User: The target is a PEGA domain-containing protein from Flavobacteriaceae: MKKILLLLCLFPFLMANQCNDDDDNGQVNCTQEARAGLNVTVHDAVTHAVLTESVTVVATEGTYIETLELIPGSDIFSGAWERQGSYVLTVSKEGYQTYTSETIVVTADVCHVIPQNVMVQLVPQ

The starting nanobody, numbered sequentially, is: EVQLQASGGGLVQPGGSLRLSCAASGIIVSENIMSWYRQAPGKQREVVATITSTGETFYQDSVEGRFTISRDMAKNTVYLQMNSLKPEDTAVYFCNALLLGIGPLMYWGQGTQVTVSS

Computed backbone of the complex, before any changes:
Amino acid sequence: MKKILLLLCLFPFLMANQCNDDDDNGQVNCTQEARAGLNVTVHDAVTHAVLTESVTVVATEGTYIETLELIPGSDIFSGAWERQGSYVLTVSKEGYQTYTSETIVVTADVCHVIPQNVMVQLVPQ
Amino acid sequence: EVQLQASGGGLVQPGGSLRLSCAASGIIVSENIMSWYRQAPGKQREVVATITSTGETFYQDSVEGRFTISRDMAKNTVYLQMNSLKPEDTAVYFCNALLLGIGPLMYWGQGTQVTVSS
Repeated sequence: MKKILLLLCLFPFLMANQCNDDDDNGQVNCTQEARAGLNVTVHDAVTHAVLTESVTVVATEGTYIETLELIPGSDIFSGAWERQGSYVLTVSKEGYQTYTSETIVVTADVCHVIPQNVMVQLVPQ
Repeated sequence: EVQLQASGGGLVQPGGSLRLSCAASGIIVSENIMSWYRQAPGKQREVVATITSTGETFYQDSVEGRFTISRDMAKNTVYLQMNSLKPEDTAVYFCNALLLGIGPLMYWGQGTQVTVSS
């Protein structure tokens, strides 16, 4: 939301503008892509090896439950695509203690969520 | 501006075949992760097939052996060849591009309807 329309009219860089900027009427034009609010990598806490096979990453916010999907060809489990919220992660894999995070807050600017990048270390049982 | 133009859907009998096409502009299909998703009525959108920048392919279990993802670099187009279609394949199919740069960025095309019924 542009509330500084009057100030922009006076900048020399924007001299083509009096009190109505360019072709806009205070409108913000957002980029068209979706961004993942949660981006999780998972490692063995002892060996530091990346863990992807048979790893389950679940984000919860009250009654909302989402299983984050491993991005093909990567080590990243992603989700909360353009969804703000206060999430708790639960990360599990057979042979490891289940990890539960503190609350992770995903906020947004006027256009997109601000991605939260989280590295989880799973402790072998 | 990224545009992903999906086409090729239609009505087909069980056991039939369709080929979906996703013509891309604003990105290069061989430089990004390209996927087909589908969404059946009342269900969540799910990934069906993926082709990575190196050409490695991945499939949902229920379609493996029946569907083939491929690309044509000269036409900047991704395909989904769907064979041995079943009523459970009925869905809107979406082309998707995933860019990994400084963080995952996802672009969607418009859907194309696939209906498998006798």

Where is the site?

Expert: It spans target loop residues E33 to A36, I71 to S74, I76 and W81, plus strand residues N39, S78 and N117. All structures and binding effects here are computed predictions, not measurements.

User: The starting design has no reliable pose, so its CDR3 residue L105 has no defined contacts. Which way does affinity move with L to S at position 105?

Expert: Sharply upward, by prediction, making this the running best. S105 rests against target E33 and R35. A small polar side chain probably suits these charged neighbours better than leucine.

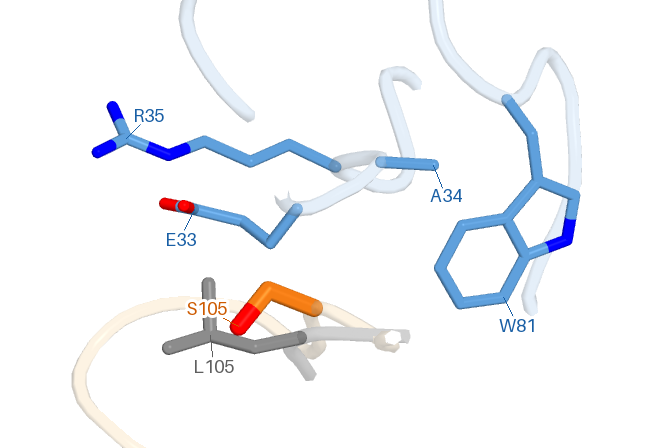
L to S at binder position 105 near target E33 and R35, with the old side chain gray, the new orange and the target blue. The close-ups each come from a single predicted structure, whose polar contacts are dashed; a bond that most other predictions lack is treated as absent in the text.

User: CDR3's P104 makes a backbone-to-backbone hydrogen bond with target A36 and contacts N39 and I71. Does P to L at position 104 cost anything?

Expert: Yes, much predicted binding is lost, and no reliable pose remains. Proline's compact ring may hold the loop in shape.

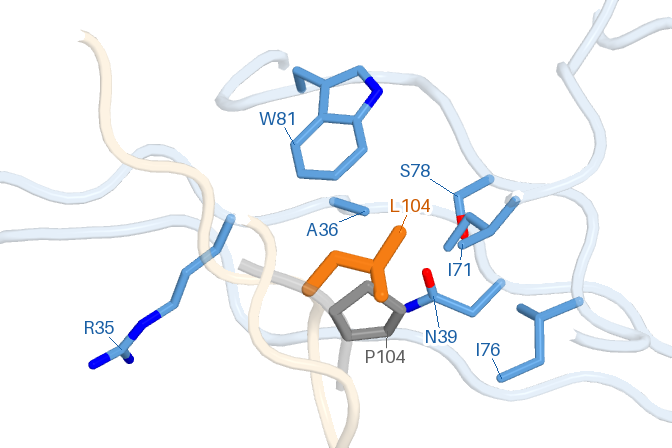
P to L at position 104, overlaid on the earlier pose near target A36, N39 and I71.

User: Does that substitution plus S to T at position 105, beside target E33 and R35, leave affinity intact?

Expert: No, predicted affinity drops steeply, again without a settled pose. Leucine alone does that, so threonine's effect is unknown.

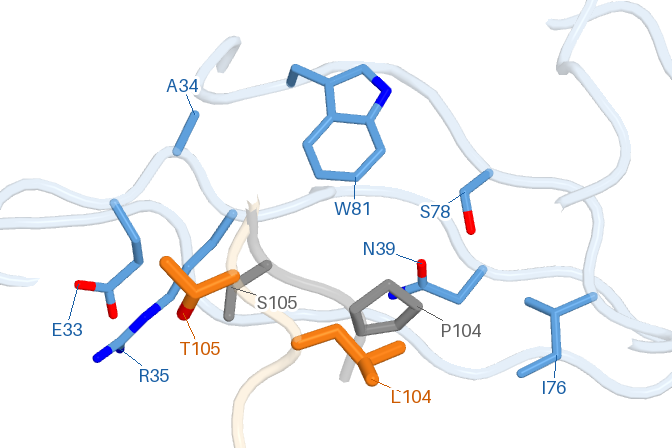
P to L at position 104 and S to T at 105, overlaid on the earlier pose near target E33, R35 and N39.

User: CDR2's T52 grazes target P72 and G73. Does the binder attach better with T to I at position 52?

Expert: Yes, it is predicted to, and this becomes the running best. I52 sits against P72, although binder F58 loses contact with G73. A hydrophobic side chain likely covers the proline ring better.

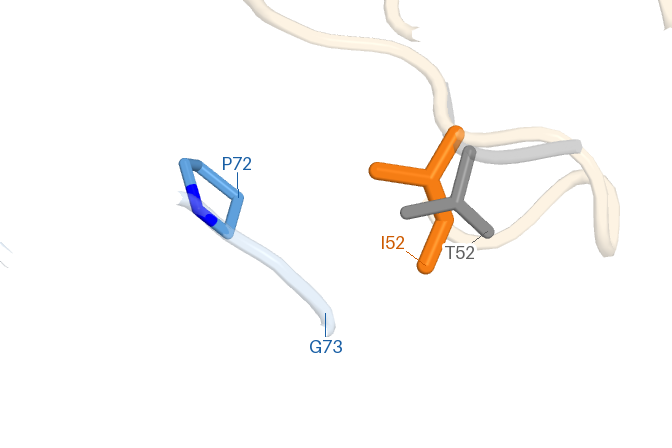
T to I at position 52, with target P72 and G73.

User: F58 in CDR2 lies against target P72. Does F to E at position 58 weaken binding?

Expert: No, predicted binding is about unchanged, and the running best stands. E58 only brushes P72, so the aromatic contact seems dispensable.

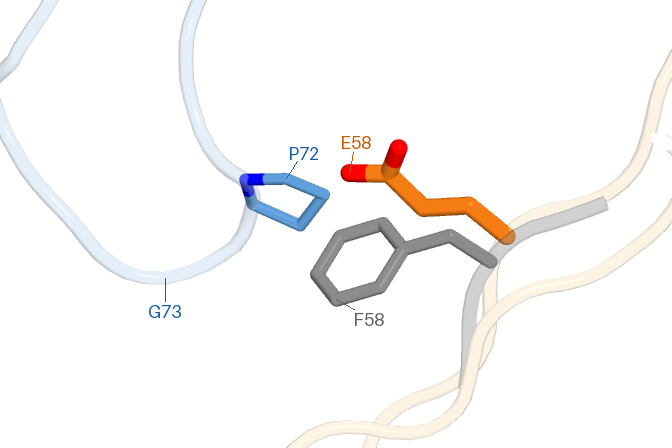
F to E at position 58, with target P72 and G73.

User: In CDR3, I102's backbone hydrogen-bonds to target N117, and S105 meets E33 and R35. Where does affinity go with I to N at position 102 and S to I at 105?

Expert: Far downward in the prediction. The pose shifts, N102 only skims N117, and binder Y107 loses target Q32. I105 still meets E33 and R35, where a hydrophobic group may fit poorly, but either substitution could be responsible.

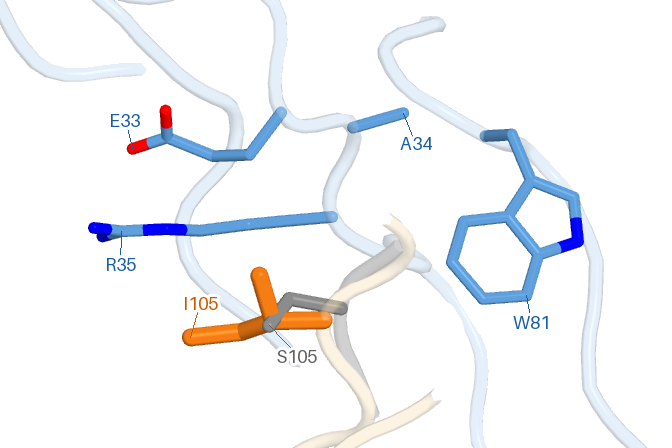
S to I at position 105, with target E33 and R35.

User: Does P to F at position 104, by target A36, N39 and I71, cost any binding?

Expert: Yes, the predicted loss is large, with no dependable pose. Like leucine, phenylalanine adds bulk and removes proline's backbone constraint.

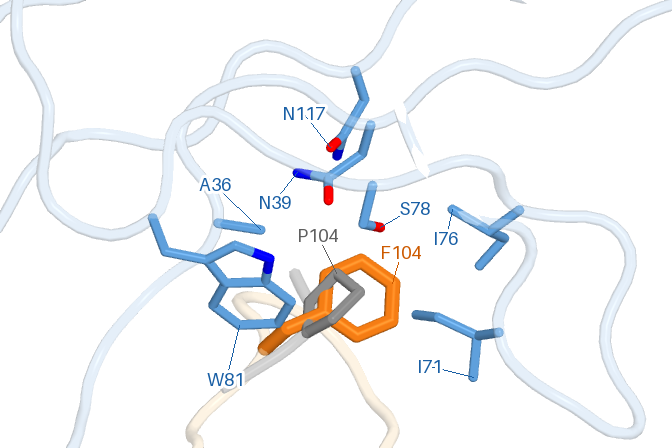
P to F at position 104, overlaid on the earlier pose near target A36, N39 and I71.

User: I52 contacts target P72, while CDR3's Y107 touches Q32 and E33, hydrogen-bonding to the latter. Does affinity survive I to V at position 52 with Y to I at 107?

Expert: No, it is predicted to fall heavily. V52 keeps P72 and I107 keeps E33, but the Q32 contact and hydrogen bond disappear. Losing tyrosine may matter, though the smaller valine could contribute.

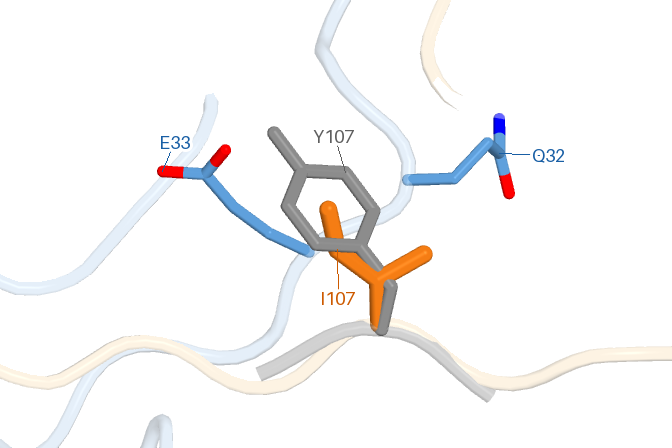
Y to I at position 107, with target Q32 and E33.

User: CDR2's T54 has no steady target contact. Does T to S at position 54 improve attachment?

Expert: No, predicted attachment is about as before. The pose shifts, but S54 also stays clear of the target.

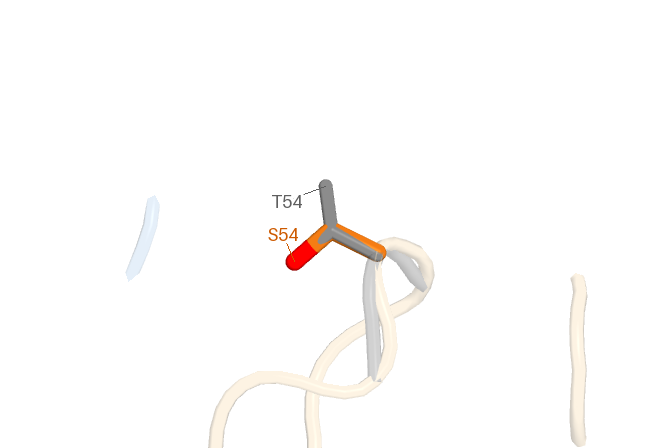
T to S at position 54, with the old binder overlaid on the new pose.

User: F58 contacts target P72, and CDR3's L98 contacts I71. Do F to E at position 58 and L to I at 98 make a weaker binder?

Expert: No, a stronger one by prediction, and both enter the running best. The pose shifts: I98 keeps I71, E58 has no steady contact, I52 gains G73, and Y107 loses Q32. Since E58 alone changes little, isoleucine probably makes the difference, perhaps by reseating the loop against I71.

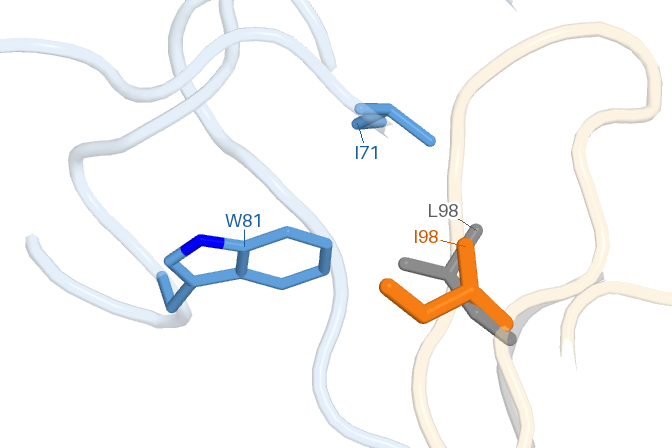
L to I at position 98, with target I71 and W81.

User: P104 still meets target A36, N39 and I71. Which way does P to Y at position 104 move affinity?

Expert: Steeply downward, as modelled. Y104 keeps the A36 bond, adds a backbone hydrogen bond to N39, and touches I71, S74, I76 and W81. Binder I102 gains target P115, but I98 and L100 lose I71, and I52 loses G73. The large ring seems to displace its neighbours.

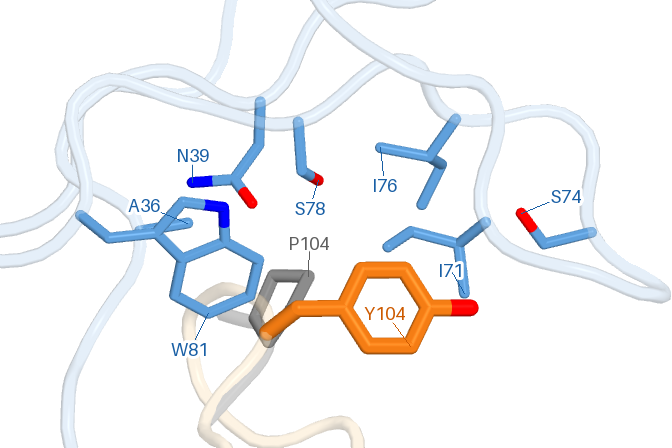
P to Y at position 104, with target A36, N39, I71, S74, I76 and W81.

User: Neither T54 nor E56 in CDR2 steadily touches the target. Is there a cost to T to S at position 54 with E to R at 56?

Expert: No, predicted binding holds, and the running best stays. S54 remains out of contact, and R56 just grazes target P72 and G73.

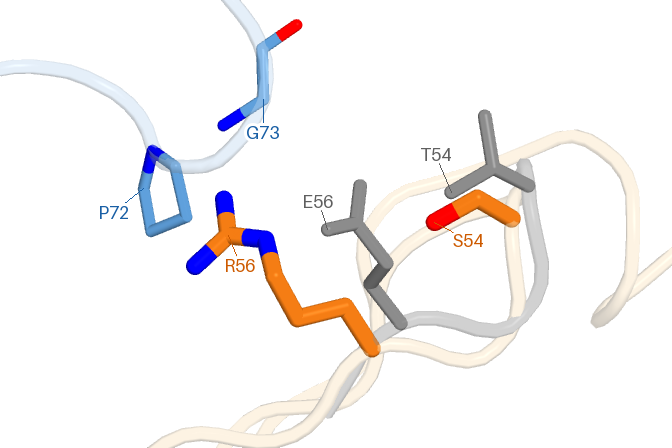
E to R at position 56 and T to S at 54, with target P72 and G73.

User: Does E to R at position 56 alone, replacing that noncontacting glutamate, leave affinity intact?

Expert: Yes, predicted affinity is about the same. The pose shifts, and R56 again skims target P72 and G73. Neither is charged, which may be why reversing the charge matters little.

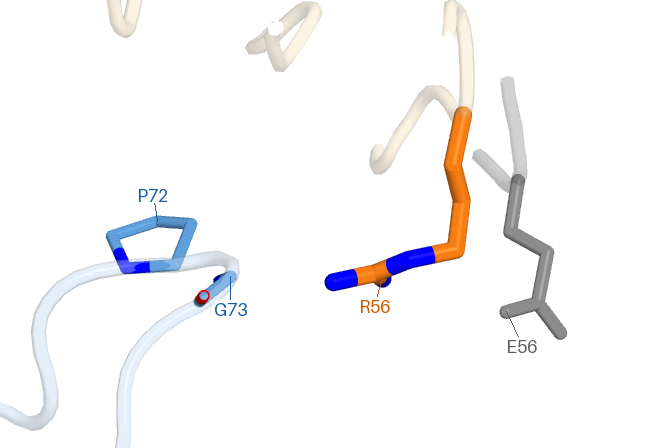
E to R at position 56, with target P72 and G73.

User: CDR3's L100 rests on target I71. Is attachment better with L to Y at position 100?

Expert: No, it is predicted to be much worse. Y100 keeps I71 and hydrogen-bonds to S74, but binder I52 loses G73. The added bulk may disturb the fit along this target loop.

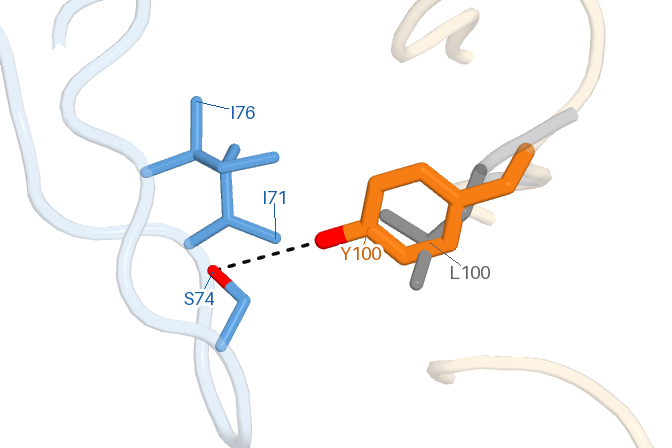
L to Y at position 100 near target I71 and S74, with the old binder overlaid on the new pose.

User: CDR1's I33 lightly touches target I71 and P72. Does I to K at position 33 weaken the binder?

Expert: Yes, greatly, in the prediction. The pose shifts and K33 presses against both residues, probably placing an unpaired charge on a hydrophobic patch.

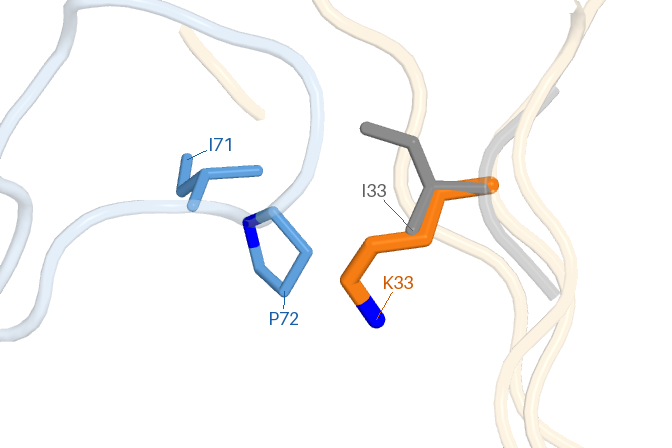
I to K at position 33, with target I71 and P72.

User: T54 lacks steady contacts, and I102's backbone bonds to target N117. Where does affinity go with T to S at position 54 and I to N at 102?

Expert: It stays about level in the prediction, so the running best stands. The pose shifts and neither new residue holds a contact. The N117 bond looks dispensable, which casts suspicion on I105 in the earlier pairing, though the background differs.

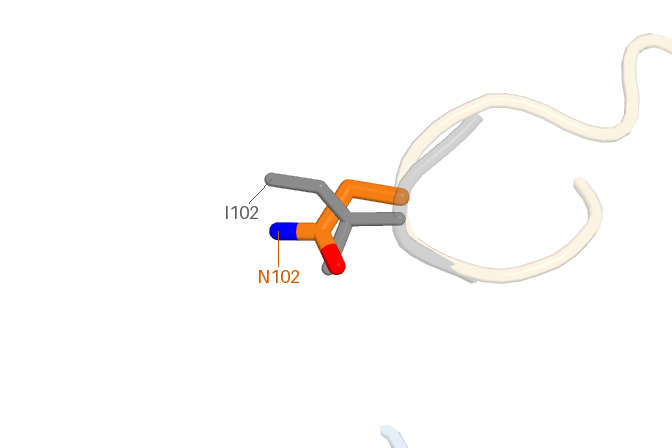
I to N at position 102, with no target residue close enough to draw.

User: CDR2's T50 contacts target P72, and Y107 contacts E33. Do T to I at position 50 and Y to E at 107 cost binding?

Expert: Yes, the predicted loss is large. The pose shifts, I50 keeps P72, and E107 sits against target E33. Repulsion between the glutamates is plausible, but neither substitution appears alone.

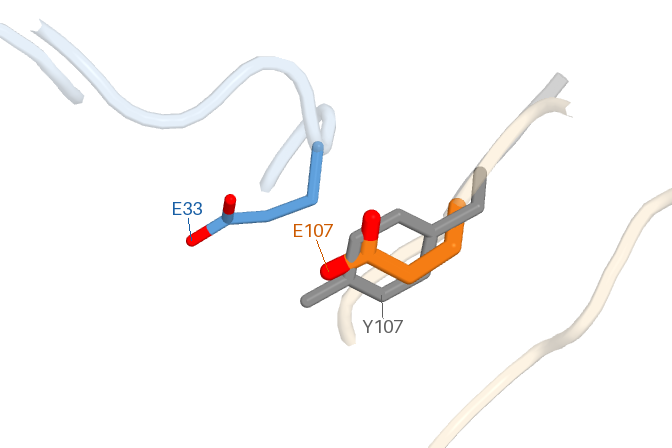
Y to E at position 107, with target E33.

User: Which design is best overall?

Expert: The one carrying I52, E58, I98 and S105, which has a confidently modelled interface and is predicted to bind far better than the start: EVQLQASGGGLVQPGGSLRLSCAASGIIVSENIMSWYRQAPGKQREVVATIISTGETEYQDSVEGRFTISRDMAKNTVYLQMNSLKPEDTAVYFCNAILLGIGPSMYWGQGTQVTVSS

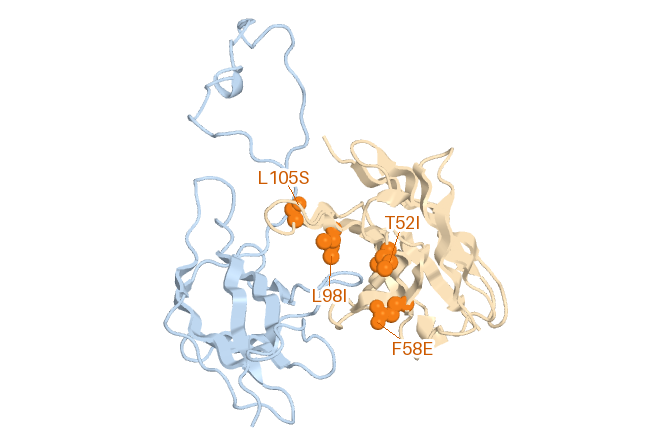
The final complex, with the target pale blue, the binder pale orange and substituted side chains as orange spheres.

User: What does this target want from a binder?

Expert: The predictions favor aliphatic cover for target I71 and P72: binder I98 and L100 on the first, and I52, alongside T50, on the second. They favor proline at 104, whose backbone pairs with target A36, and a small polar serine at 105 beside E33. Binder M106, never varied, pairs its backbone with target A34 and contacts W81. Tyrosine at 107 seems worth keeping, though it only changes alongside other substitutions.

Binder positions 54, 56, 58 and probably 102 tolerate the replacements tried. The predictions disfavor larger residues at 104, tyrosine at 100, lysine at 33, and probably bulky hydrophobics at 105 or negative charge at 107, even where a substitution adds contacts.